The target is the 14.7 kDa ribonuclease H-like protein from Archaea.

Target sequence: MSIYLYVDGASKGNPGDAAIGLIIKDCNGKVLRKYKEYIGVATNNMAEYIALKKGLEIAAEYGKDITVMMDSRLLVKQMRKEYKVKKAHLREMMRKIEDIIARNNLNVSYIYIPREENADADRLANDAIIEHYNNNRM

Starting minibinder sequence: MRRFRELARRFRRALDNGEVDRELLREFVRALAAEEGDPSIDPNNVFIYDGEDMSEEEAREEARRRGLKFVRLPRRLVE

Modelled complex:
């Protein structure tokens, strides 16, 4: 079954309070899973990597053919091996993502989409940040 | 000046290791704003660029798109 994984990492500033949002759809556009999580202070790039890693972990439960939709040109190019990843902790995260792919025998492709087409994942991530602030005010 | 440089080195290490926490971020950004004499630099609106993983042009465009204040982290802060 072909799976479409939408991921977004959000941060308030870079670095700043950060969260992830993701949505998994089947080939008919049916939503199979939504997920959001506040992840602490991170750069936007780190948040995007965390979203991708978590997204692939969850998506592997639904199928092996996964198309990842991202609104970060940098991350798409890095995952396609077109750009080098210079920071050691991001290379470590890339290694973890590749381990998930290998262990689960996944077939993964990465597609850039405009931010407007990733609005639902973005909303989930921002909701997680807002919920964090509301929970810690109380 | 020595206090700012020590804080900046600590911040740079945390950034390189993906370990920046809220208190360090606030402390560094406030110190940076004071060092630069620029009160518009604020922990909630800053995009700190350190020269890694994207070009300066791409980073400035990203900061502009998100409505964030672009700030370059000086290389000389690492010793």
């Amino acid at each position: 079954m072909s799976i479409y994984l939408y991921v977004d990492g959000a941060s308030k500033g870079n670095p700043g309070d950060a969260a992830i949002g993701l949505i998994i759809k089947d080939c008919n556009g049916k939503v199979l899973r939504k997920y959001k999580e506040y992840i602490g202070v991170a750069t936007n790039n780190m948040a995007e990597y965390i979203a991708l890693k978590k997204g692939l972990e969850i998506a592997a439960e639904y199928g092996k053919d996964i198309t990842v939709m991202m609104d970060s040109r940098l991350l798409v190019k890095q995952m396609r091996k077109e750009y080098k990843v210079k920071k050691a902790h991001l290379r470590e995260m890339m290694r973890k993502i590749e381990d998930i792919i290998a262990r689960n025998n996944l077939n993964v492709s990465y597609i850039y989409i405009p931010r407007e087409e990733n609005a639902d994942a973005d909303r989930l991530a921002n909701d997680a940040i807002i919920e964090h602030y509301n929970n810690n005010r109380m | 000046m020595r206090r700012f440089r020590e804080l900046a080195r600590r911040f740079r290490r945390a950034l390189d290791n993906g370990e920046v926490d809220r208190e360090l971020l606030r402390e560094f950004v406030r110190a940076l704003a004071a060092e630069e004499g620029d009160p518009s630099i604020d922990p909630n609106n800053v995009f700190i660029y350190d020269g890694e993983d994207m070009s300066e042009e791409e980073a400035r465009e990203e900061a502009r798109r998100r409505g964030l204040k672009f700030v370059r982290l000086p290389r000389r802060l690492v010793e």

All structures and binding effects described here come from computation, not from experiment.

## Trial 1: The first helix

With F11V/D16L in the binder's first helix, predicted binding is essentially unchanged. The smaller valine gives up F11's packing against target P15. Leucine loses D16's salt bridge to target K87 but keeps the backbone hydrogen bond to target H89. Neither lost contact appears essential here, and the starting design remains the parent, the design that receives the next mutations.

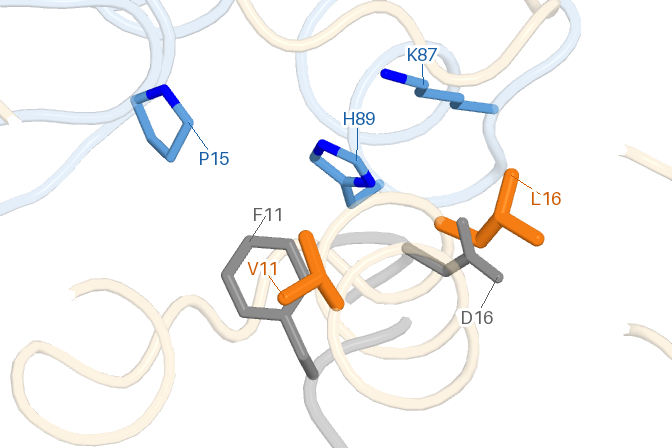
D16L and F11V near target P15, K87 and H89, with old side chains in gray, new ones in orange and target residues in blue. In every panel, a dashed line is a polar contact in that particular model; some don't hold up in repeat predictions, and the text doesn't count them.

## Trial 2: The strand and its following loop

F47M/E52R has a neutral predicted effect, so the parent stays. In the binder's strand, methionine packs against target N14 as phenylalanine did. In the loop, arginine lies against target K87 despite the reversed charge, though binder D16 loses its salt bridge to that lysine. The contact at 52 may depend more on packing than on charge.

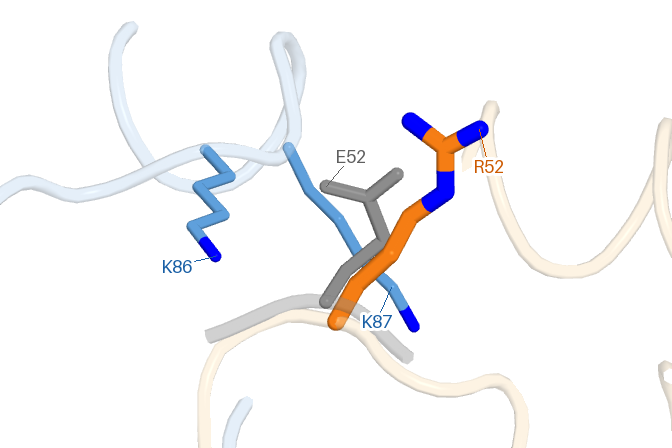
E52R beside target K86 and K87.

## Trial 3: Around the second helix

D21P/L25E makes predicted binding weaker. In the parent, loop residue D21 only grazes target V41, while L25 in the second helix rests on target P15. The mutant cannot be placed on the target with confidence, so its contacts are unknown. A charge in a nonpolar patch could be costly, as could a proline's constraint on the loop.

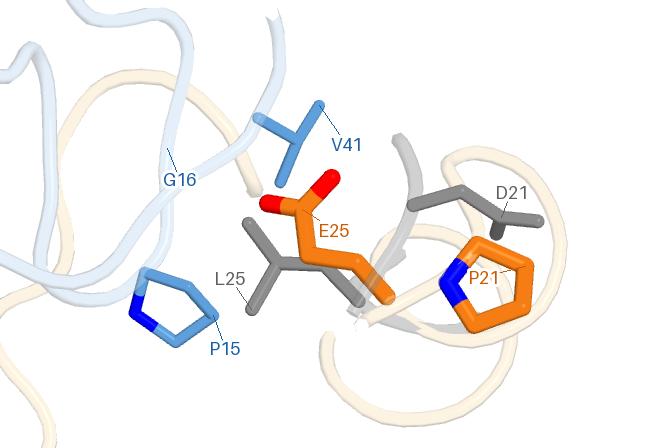
L25E and D21P with target P15, G16 and V41.

## Trial 4: Two leucines

Predicted affinity falls with L15N/L68V. Binder L15, in the first helix, packs on target P15, whereas asparagine merely brushes that ring and target T43, K87 and H89. In a binder loop, the shorter valine loses L68's contact with target G13. Binder I48 and V20 also lose packing on target P15 and V41, respectively. Thinner nonpolar contact is a plausible cause.

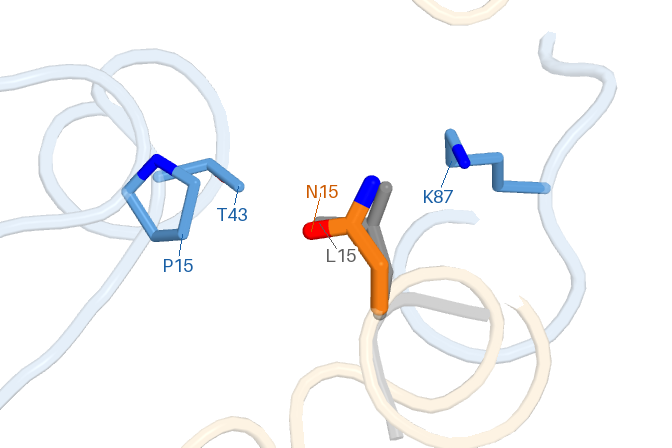
L15N near target P15, T43 and K87.

## Trial 5: A loop glycine and a helix arginine

The predicted effect of G51V/R66I is negative. R66, in the binder's third helix, hydrogen bonds to target S11, including its backbone, and packs on target N44. Isoleucine has no side-chain donor and only skims target R115. Valine also loses G51's faint contact with target K86, and binder D53 stops packing there. Lost hydrogen bonds or a stiffer loop could each contribute.

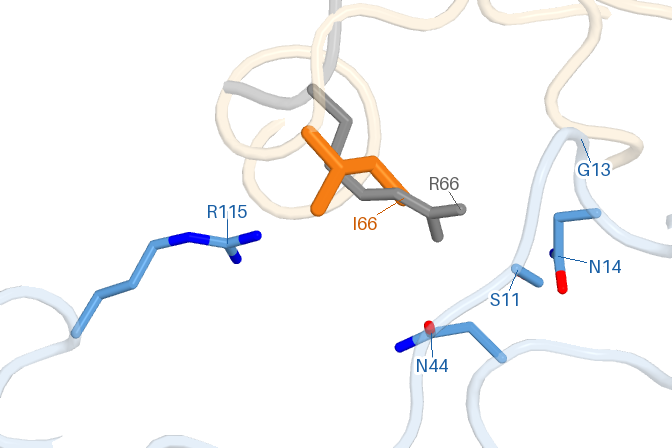
R66I with target S11, G13, N14, N44 and R115.

## Trial 6: Neighboring acids

E52D/D53E makes predicted binding stronger and becomes the new parent. These loop mutations preserve charge but change reach. D52 still packs on target K87 and adds a backbone hydrogen bond to target K86.

E53 retains D53's packing and hydrogen bonds along the target's K86–K87 backbone, and it also hydrogen bonds to target Q78 and packs on target L90. Its extra methylene seems to bring more of the site within reach, even as binder M54 leaves target L74.

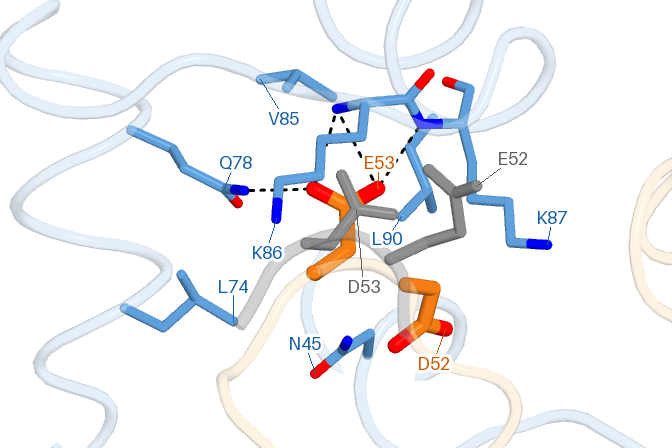
D53E and E52D among target N45, L74, Q78, V85, K86, K87 and L90.

## Trial 7: The strand and third helix

With F47L/R66K, predicted binding is weaker. Leucine maintains the strand's packing on target N14. Lysine preserves the positive charge at 66, yet loses the hydrogen bonds to target S11 and makes only glancing contact with target N44. Together with R66I, this suggests that arginine's reach and guanidinium group matter, though neither substitution is tested alone.

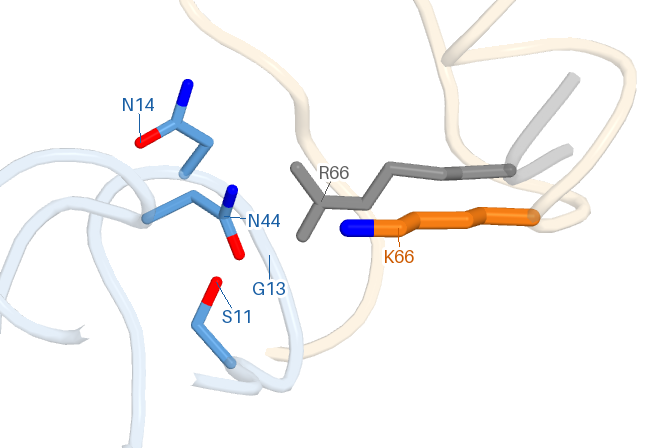
R66K near target S11, G13, N14 and N44.

## Trial 8: One larger side chain, one smaller

D16Y/L68A lowers predicted affinity. Tyrosine in the first helix trades the salt bridge to target K87 for packing and keeps the backbone hydrogen bond to target H89. Alanine loses L68's contact with target G13. Since losing that salt bridge is tolerated in trial 1, tyrosine's bulk or the shortening of residue 68 is a likelier cause.

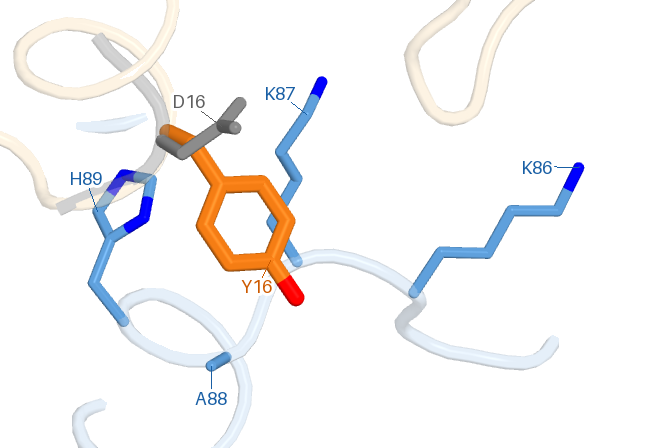
D16Y beside target K86, K87, A88 and H89.

## Trial 9: Shorter side chains, same charges

For R22K/E53D, the predicted effect is negative. Lysine in the binder's second helix keeps the salt bridge to target D17 and packs on target V41, but loses R22's hydrogen bond to target Y38. Aspartate at 53 holds on to target K86 while losing Q78, K87 and L90. At both positions, charge alone does not reproduce the parent's contacts.

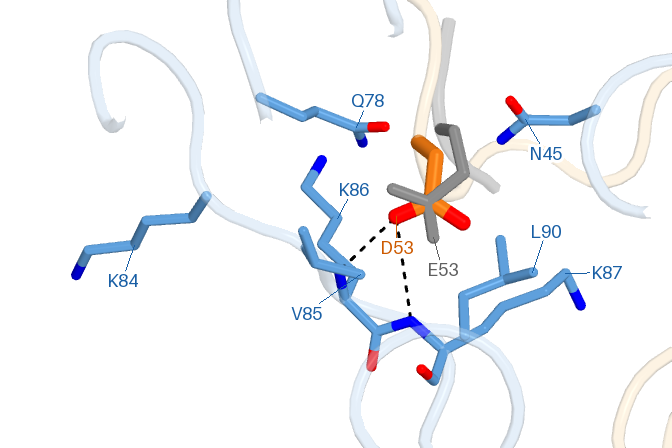
E53D with target N45, Q78, K84, V85, K86, K87 and L90.

## Trial 10: Two glutamates

Predicted binding weakens with V46E/D50E. Strand residue 46 keeps its backbone hydrogen bond to target N14. Loop residue 50 keeps its salt bridge to target K87 and adds packing there. These contacts do not explain the decline, although valine generally suits a strand better than glutamate does.

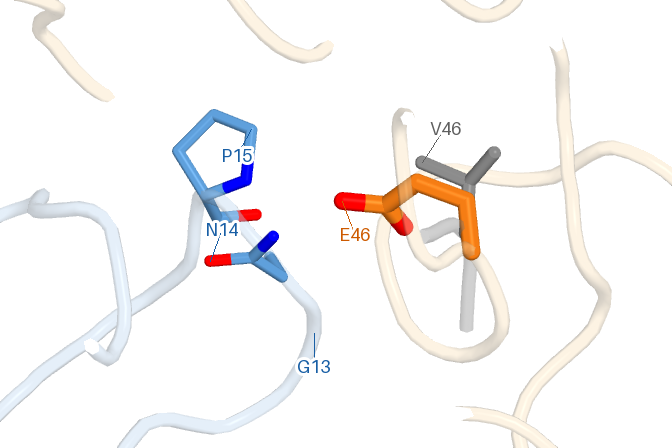
V46E beside target G13, N14 and P15.

## Trial 11: The strand and the tail

Predicted affinity rises with F47Y/R76D, and both mutations carry forward. Tyrosine packs on target N14 just as phenylalanine does, while residue 76 in the binder's tail has no lasting target contact in either form. Binder V20 shifts its packing from target P15 to V41. No clear cause emerges, though a more negative binder might suit this lysine-rich site.

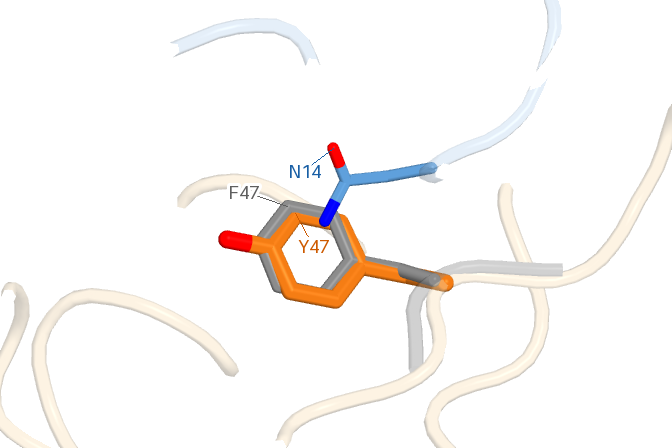
F47Y next to target N14.

## Trial 12: A proline and an amide

F11P/D52N makes predicted binding much weaker. Proline loses F11's packing on target P15, while asparagine in the loop stays against target K87. Valine at 11 loses the same packing in trial 1 without an overall penalty, so the likelier problem is proline disrupting the first helix. The loss of charge at 52 cannot be ruled out.

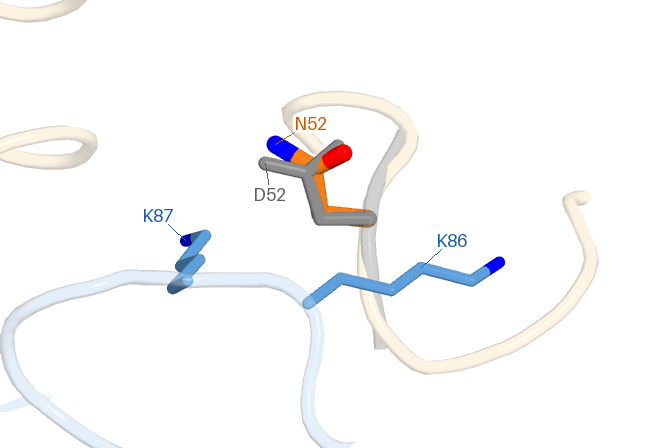
D52N beside target K86 and K87.

## Trial 13: The first helix and the C-terminus

The predicted effect of R12K/E79Q is positive, and this design becomes the parent. Lysine in the first helix remains close to the like charge of target K87, as arginine was. The binder's last residue stays clear of the target with either side chain. Binder V20 regains its packing on target P15, but the mutated residues' own contacts do not account for the gain.

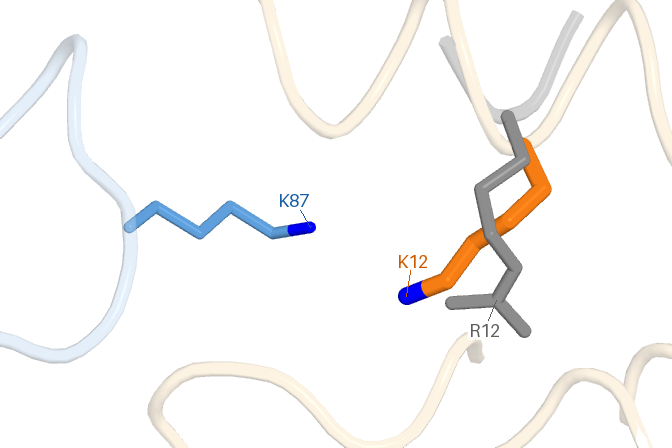
R12K near target K87.

## Trial 14: Two loop positions

With D21E/E53G, predicted affinity falls sharply. Glutamate at 21 loses a marginal contact with target V41. The parent's E53 packs against target L74, V85, K86 and L90 and hydrogen bonds to target Q78 and the K86–K87 backbone. Glycine leaves only a trace of contact with L74 and K86. Removing this side chain, and perhaps loosening the loop, is the most likely cause.

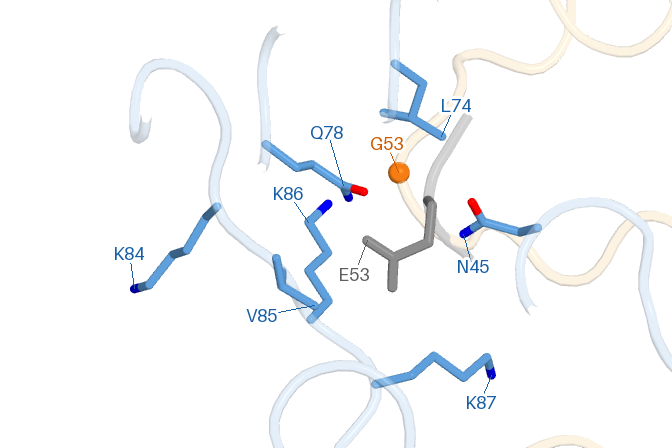
E53G among target N45, L74, Q78, K84, V85, K86 and K87.

## Trial 15: The end of the first helix

L15Y/N17S gives weaker predicted binding. Tyrosine still packs on target P15 and extends to target T43, while serine, like N17, only grazes target H89. No lost contact explains the result. Taken with L15N, it hints that leucine's size and nonpolar character fit position 15 better than either alternative.

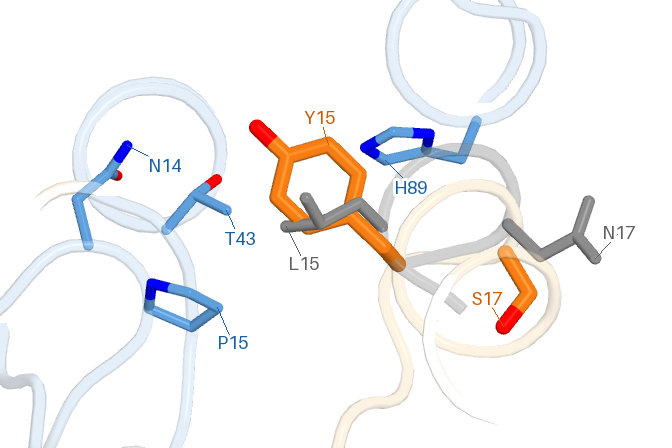
L15Y and N17S with target N14, P15, T43 and H89.

## Trial 16: Exchanging acids

D52E/E58D leaves predicted affinity about the same, and the parent is kept. Glutamate at 52 stays against target K87, exchanging the backbone hydrogen bond to target K86 for a salt bridge to K87. Residue 58, in the third helix, makes no persistent contact either way. Because reverting position 52 costs nothing evident, D53E probably supplies most of trial 6's gain.

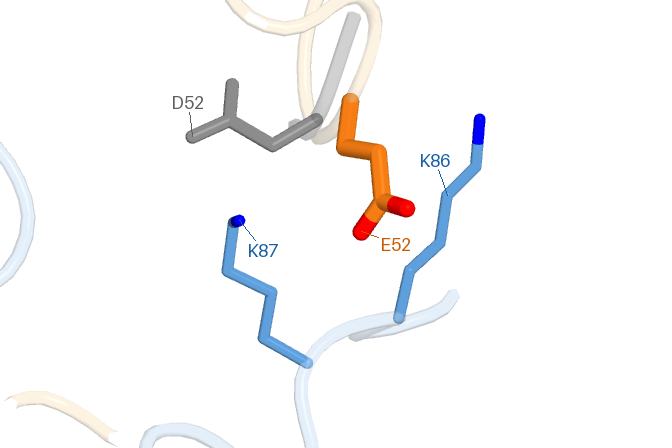
D52E next to target K86 and K87.

## What this target wants

The best design comes from trial 13 and carries R12K/F47Y/E52D/D53E/R76D/E79Q. Its predicted binding is much stronger than the starting design's, and its interface is modelled with confidence.

Final sequence: MRRFRELARRFKRALDNGEVDRELLREFVRALAAEEGDPSIDPNNVYIYDGDEMSEEEAREEARRRGLKFVRLPRDLVQ

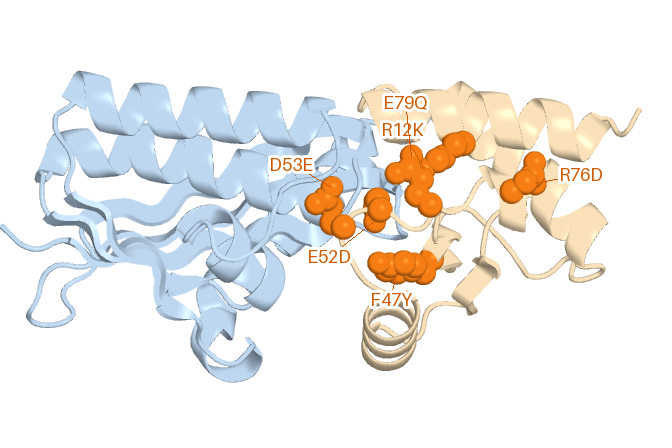
The final complex, with the target in pale blue, the binder in pale orange and side chains that differ from the start as orange spheres.

The predictions favor a binder that grips two target loops. At the first, binder F11, L15, V20, L25 and I48 surround target P15 with nonpolar side chains, while the backbone of binder V46 and I48 hydrogen bonds to target N14. Position 47 packs on that asparagine with several side chains, and tyrosine is the one in the best design.

At the second loop, around target K86 and K87, the clearest preference is glutamate at binder position 53, long enough to reach target Q78 and L90 while bonding to the loop's backbone. Binder D16 and D50 form salt bridges to K87, though the one from D16 appears dispensable. Position 52 accepts either acid.

On the flanks, the predictions favor arginine at binder position 22, facing target D17, Y38 and H132, and at position 66, facing target S11. Lysine loses hydrogen bonds at both.

Because every mutation is tested with a partner, the cautions are inferences. Avoid shortening E53, putting proline in the first helix, placing polar or charged residues at 15 and 25, and trimming L68. Keeping V46 and D50 is also favored, although the contacts do not show why.